Interviewer: The target is profilin-1 from Caenorhabditis elegans: MSGWNAYIDTMTAAAPSIKRCAIVGAADGSVWARTEADNVFKASEEELKTFVALFNDVTQVPAKGADIEGVHYVVPRTEESLIFGKKENTGFFAVKTKSAVLIAVYEGPNEVAAQVRKAVESMQTYLNNAGY

The starting nanobody, numbered sequentially along its chain, is: EVQLVESGGGLVQAGGSLRLFCAASGFTFSDYSMAWLRQAPGKRREWVAMISFAGDFDYADSVKDRFTISRDNAKNTVSLQMNSLKPEDTAIYFCAAFAWFDSGDTKNYDHWGQGTQVTVSS

Backbone model:
């Protein structure tokens, strides 16, 4: 999926605080693209399948949190197509498109969270408009 | 008018305990996730603990197993039980609330308290 790697590059360039990210299939969590090399996004297929299923009912997520890459996150915020998780000085944003879930894991104080959200939502909008 | 008012700070000996309270008014408390943050002199503000509006929680590694966050939606309060206090816990402690990040804005927290001083002597 060489074209999908360009979207990974676009998100990481838009928000440099993103340490790892991935684009995965919304139905099964299959990895379409991810950060590689020194910043490999490391989540198992089983974990990703469980993670994307959270979007079936986001209202349940804040009571139990979310796990990705073996890390438990408190989920202080959800929307119909967005999950925001926090763990100490790190966090993630995940957004769902028609066919995919975009996941970005970042580090830094809470003020950088808005930059990360903007980057993943811009890509969400682009992919939805493209039919994905 | 939205207010978060911290209380319970003070001077305590190392190894002692304090319980902080944050009383909230002016917004629908049960819709908000709450956090405690702290700032020592000359240092940047760091988060300490967080509790979602639905009750899931987490702590900074430096306070894990010593501090307990809880909330009472009937009283519009969040509290922080701080046990086994150390001199490095000395800081102003802030209560903060958030329900939403604005698109493109830098703020993670919608409301802040003024803080309460905690001083731990050796």
């Amino acid at each position: 999926m060489s074209g999908w790697n360009a979207y990974i590059d676009t998100m990481t360039a838009a928000a440099p605080s993103i340490k790892r990210c991935a684009i995965v299939g919304a139905a099964d969590g299959s990895v379409w693209a991810r950060t590689e090399a020194d910043n490999v996004f490391k989540a198992s297929e089983e974990e990703l399948k469980t993670f994307v299923a959270l979007f079936n009912d986001v209202t349940q997520v804040p009571a139990k949190g979310a796990d990705i890459e073996g890390v438990h996150y408190v989920v202080p915020r959800t929307e119909e197509s967005l999950i925001f998780g926090k763990k100490e000085n790190t966090g993630f944003f995940a957004v769902k498109t028609k066919s995919a879930v975009l996941i970005a894991v970042y580090e830094g104080p809470n003020e950088v969270a808005a930059q990360v959200r903007k980057a993943v939502e811009s890509m969400q909008t682009y992919l939805n408009n493209a039919g994905y | 008018e939205v207010q978060l008012v911290e209380s319970g700070g003070g001077l305590v000996q190392a190894g002692g305990s304090l319980r902080l309270f944050c009383a909230a008014s002016g917004f629908t408390f049960s819709d908000y996730s709450m956090a405690w943050l702290r700032q020592a002199p000359g240092k940047r503000r760091e988060w300490v603990a967080m509790i979602s509006f639905a009750g899931d929680f987490d702590y900074a590694d430096s306070v894990k197993d010593r501090f307990t966050i809880s909330r009472d939606n009937a009283k519009n309060t969040v509290s922080l039980q701080m046990n086994s206090l150390k001199p490095e816990d000395t800081a102003i402690y802030f209560c903060a609330a958030f329900a939403w990040f604005d698109s493109g804005d830098t703020k993670n927290y919608d409301h802040w308290g003024q803080g309460t001083q905690v001083t731990v002597s050796s």

Designer: Every structure and binding outcome here is predicted, not measured.

Interviewer: Should I prioritize F53R when choosing which binders to make?

Designer: No, predicted binding falls sharply. In the binder's CDR2 loop, Phe53 rests against the target's Pro62, whereas the arginine mutant has no reliable placement. A flexible, charged side chain is probably a poor substitute for an aromatic ring against proline. The starting design remains the parent, the best so far, on which each mutant is built.

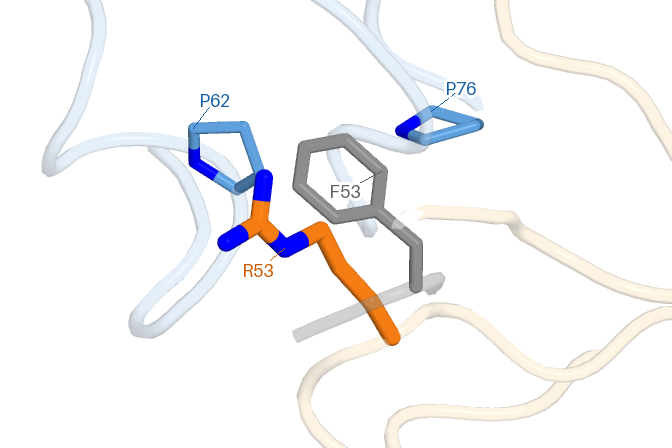
F53R with target Pro62 and Pro76, showing the old side chain in gray, the new one in orange and target residues in blue. Throughout, dashed lines are the polar contacts of just the one model drawn; some don't hold up in repeat predictions, and the text doesn't count them.

Interviewer: Does A99S improve recognition of the target?

Designer: No, predicted recognition is about the same, so the parent stays. In CDR3, Ala99 makes a backbone hydrogen bond to target Arg77, while serine only grazes target Pro76. The binder shifts, and its Ser33 and Asp61 lose hydrogen bonds to target Pro76 and Glu88, apparently at little net cost.

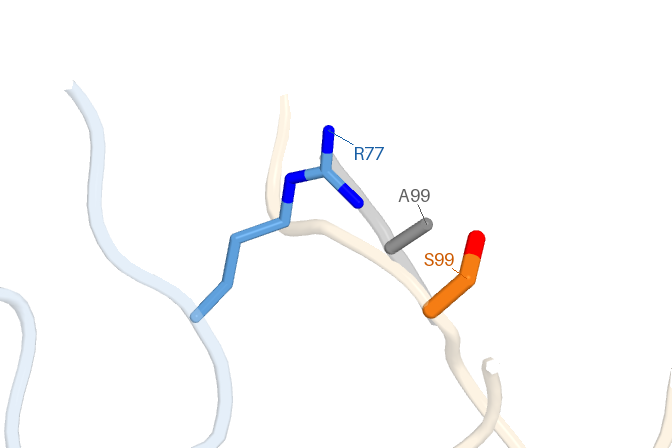
A99S with target Arg77.

Interviewer: For binding, is S33W an upgrade or a downgrade?

Designer: A large predicted downgrade. Ser33 in CDR1 sits against target Pro76 and hydrogen-bonds to its backbone. With tryptophan, no convincing complex forms, which suggests there is too little room for so large a ring.

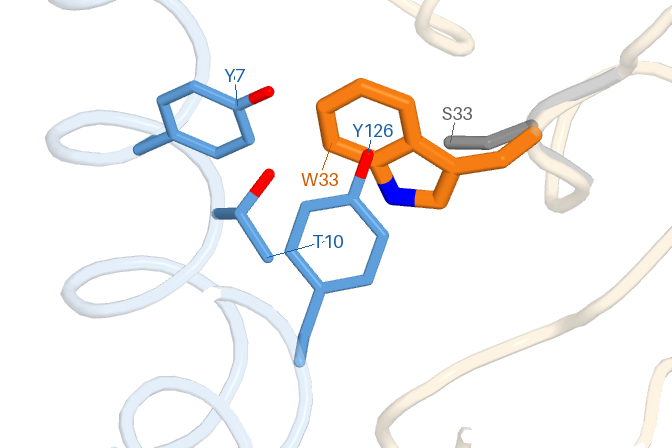
S33W with target Tyr7, Thr10 and Tyr126, the parent overlaid on the mutant's pose.

Interviewer: Does A99D deserve priority?

Designer: Yes, predicted binding rises, and this mutant becomes the parent. The binder's Asp99 gives up alanine's backbone bond to target Arg77 and has no stable partner on the target. Elsewhere, target Lys87 gains a hydrogen bond with the backbone of binder Tyr59 and a salt bridge with binder Asp61, so the benefit may be indirect.

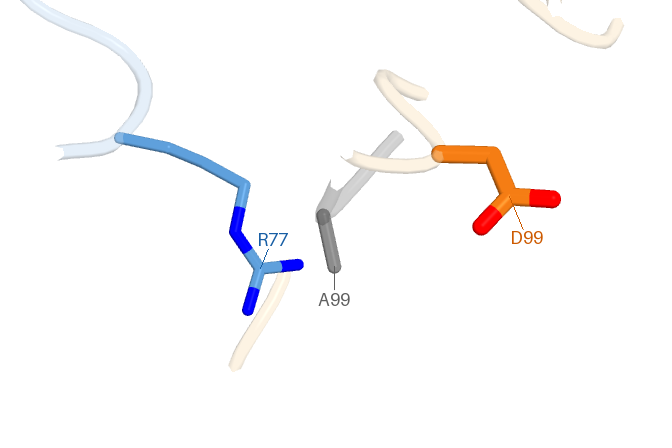
A99D with target Arg77.

Interviewer: Is the target recognized better with F98Q?

Designer: No, modelled recognition is essentially unchanged, and the parent keeps Phe98. That CDR3 ring lies against target Pro76 and Phe84. The polar glutamine makes no lasting contact, and the binder sits differently. The contacts don't explain why losing this packing costs so little.

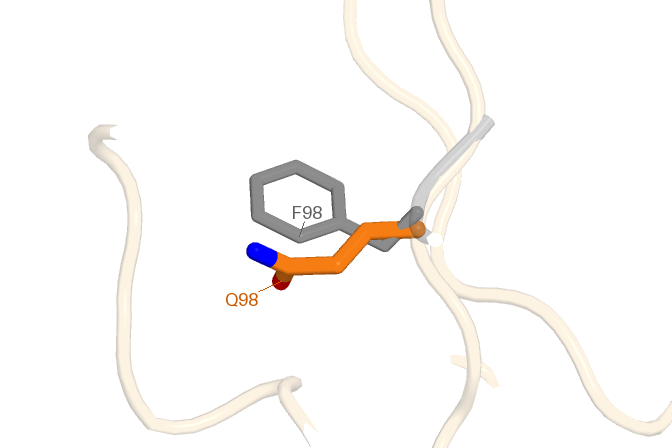
F98Q, with the parent overlaid on the mutant's pose.

Interviewer: Is T106P a step up or down?

Designer: Neither, it is a sideways move in the predictions and isn't carried forward. Thr106 in CDR3 touches target Ala114. Proline, which restricts the backbone, loses that contact as the binder takes another pose, so the contact seems dispensable.

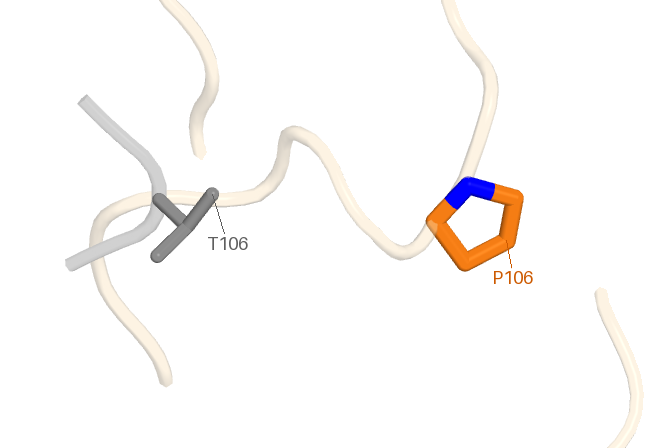
T106P, with the parent superimposed on the mutant.

Interviewer: Should D58K be high on my list?

Designer: No, expected binding drops steeply. Asp58 in CDR2 forms a salt bridge with target Lys87, and the mutant cannot be placed with confidence. The substitution removes that pairing and would bring positive charges together, a likely cause of the drop.

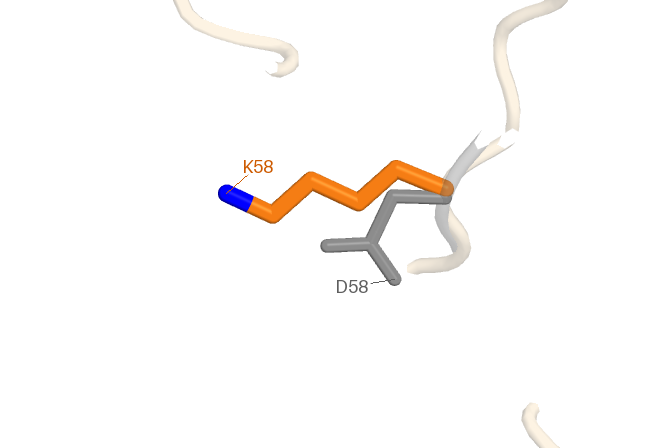
D58K, with the parent laid onto the mutant's pose.

Interviewer: Does K107R confer better recognition?

Designer: No, predicted recognition is far worse. Lys107 in CDR3 has no consistent contact with the target, yet arginine leaves the binder without a dependable pose. Both side chains are positive, and the contacts offer no explanation.

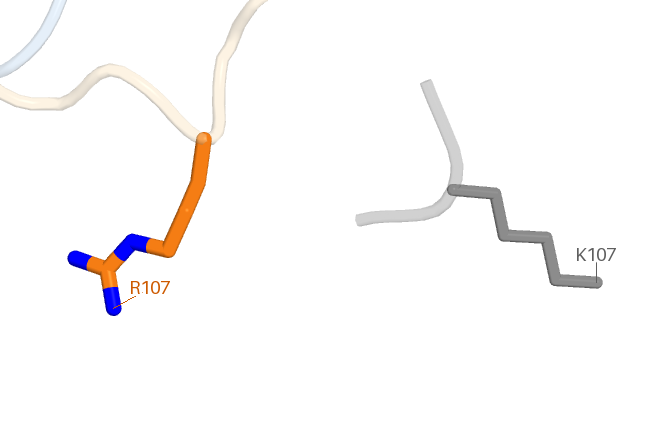
K107R, with the parent overlaid on the mutant.

Interviewer: And K107W, upgrade or downgrade?

Designer: A predicted upgrade, and it joins A99D in the parent. Where lysine has no steady partner, the binder's Trp107 packs against target Phe84, Asn110 and Ala113. Its broad ring plausibly suits this partly nonpolar patch. Binder Trp100 loses its own contact with Phe84, so one tryptophan appears to take over from the other.

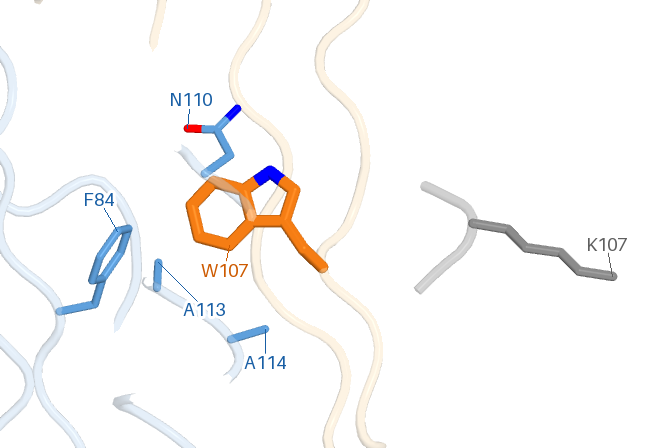
K107W with target Phe84, Asn110, Ala113 and Ala114, the parent overlaid on the mutant's pose.

Interviewer: Would you prioritize S103W?

Designer: No, computed binding falls. Ser103 in CDR3 only brushes target Arg77, Arg117 and Glu121. Tryptophan presses against target Arg77, Phe84 and Arg117 and hydrogen-bonds to Glu79, while binder Asp56, Trp100 and Trp107 also gain contacts. These gains don't account for the decline, and they show that a busier interface need not be a better one.

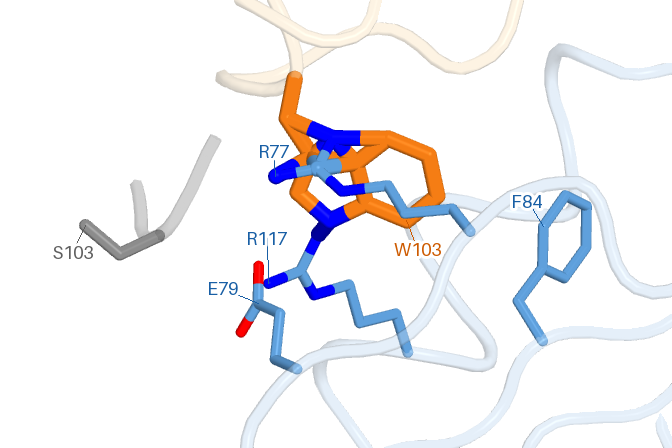
S103W with target Arg77, Glu79, Phe84 and Arg117, the parent overlaid on the mutant's pose.

Interviewer: Does F53H improve recognition?

Designer: No, it worsens in the model, so the binder keeps Phe53. Histidine still meets target Pro62 and adds a hydrogen bond to the backbone of target Pro76. Binder Asp31 and Trp100 also gain bonds, to target Arg77 and Glu79 respectively. Taken with F53R, this suggests the position prefers a nonpolar ring to a polar or charged side chain.

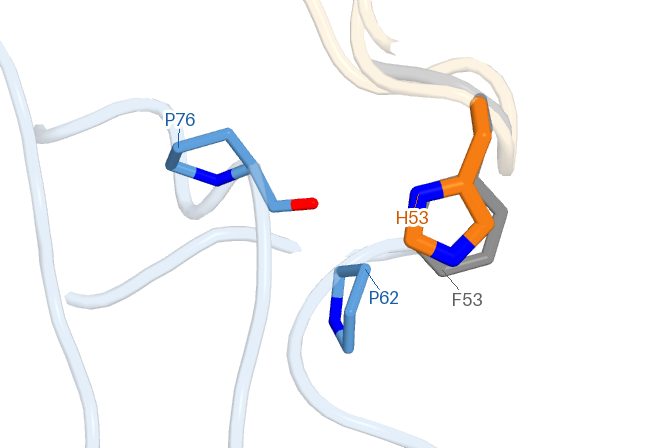
F53H with target Pro62 and Pro76.

Interviewer: Is W100S an upgrade or a downgrade for binding?

Designer: A large predicted upgrade, making this mutant the parent. Trp100 in CDR3 leans on target Arg77 and bonds to it through its own backbone. Serine instead hydrogen-bonds to the backbone of target Pro76. Binder Phe98 now reaches target Arg77, binder Asp56 touches target Ala63, and binder Asn108 bonds to target Glu111. The smaller residue may let the loop settle more snugly.

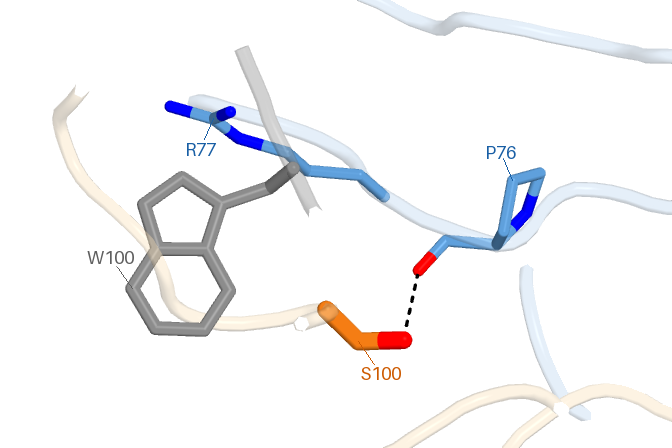
W100S with target Pro76 and Arg77, the parent overlaid on the mutant's pose.

Interviewer: Should I give D58W priority?

Designer: No, predicted binding falls a long way. The binder's Asp58 lies against target His72 and pairs with target Lys87, whereas the tryptophan mutant finds no trustworthy pose. Both this substitution and D58K remove the negative charge, pointing to the salt bridge as important, though their extra bulk could also matter.

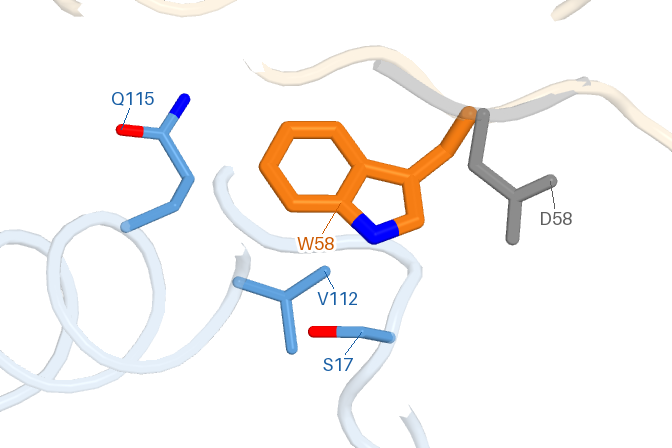
D58W with target Ser17, Val112 and Gln115, the parent overlaid on the mutant's pose.

Interviewer: Does N108L give better recognition?

Designer: No, modelled recognition is much worse. Asn108 in CDR3 hydrogen-bonds to target Asn110 and Glu111. Leucine is similar in size and touches both, but its side chain cannot make those bonds, which probably explains much of the loss. Binder Ser100 also loses its bond to target Pro76, and the contacts gained in CDR1 and CDR2 evidently don't compensate.

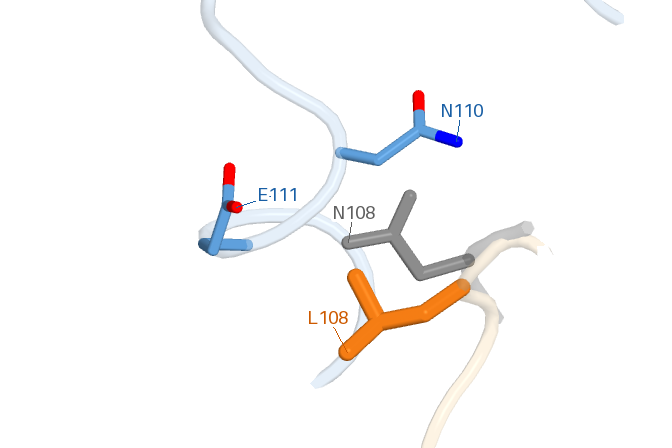
N108L with target Asn110 and Glu111.

Interviewer: Which design comes out best overall?

Designer: The one carrying A99D, W100S and K107W. It ranks far above the start in predicted binding, and its interface is confidently modelled. Its sequence is: EVQLVESGGGLVQAGGSLRLFCAASGFTFSDYSMAWLRQAPGKRREWVAMISFAGDFDYADSVKDRFTISRDNAKNTVSLQMNSLKPEDTAIYFCAAFDSFDSGDTWNYDHWGQGTQVTVSS

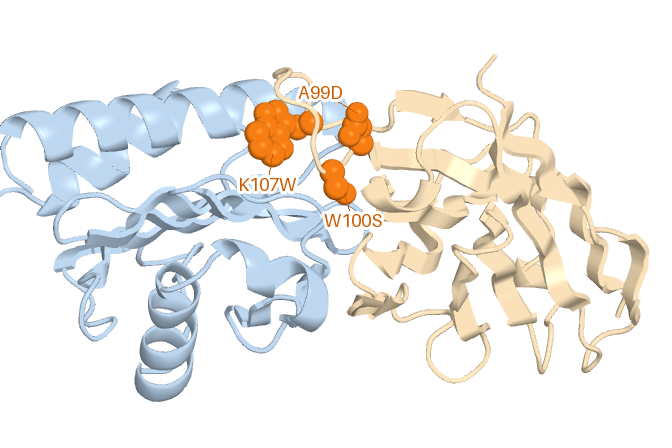
The final complex, with the target pale blue, the binder pale orange and the side chains changed by A99D, W100S and K107W as orange spheres.

Interviewer: What does this target want from a binder?

Designer: In CDR3, the predictions favor a large aromatic at 107, where tryptophan ends up against target Leu82, Phe84 and Phe93 as well as Arg77, Glu79 and Arg117. They also favor a small polar residue at binder position 100 to bond with the backbone of target Pro76, and an amide at 108 to bond with target Asn110 and Glu111. Aspartate is preferred at binder position 99, apparently for indirect reasons.

Outside that loop, they favor a small residue at binder position 33 beside target Pro76, phenylalanine at 53 against target Pro62, and aspartate at 58 facing target Lys87, which binder Tyr59 and Asp61 also engage.

On the binder, they disfavor tryptophan at 33, 58, 100 or 103, arginine or histidine at 53, charge reversal at 58, arginine at 107 and leucine at 108. Of the positions tried, only 107 is predicted to reward adding a bulky ring.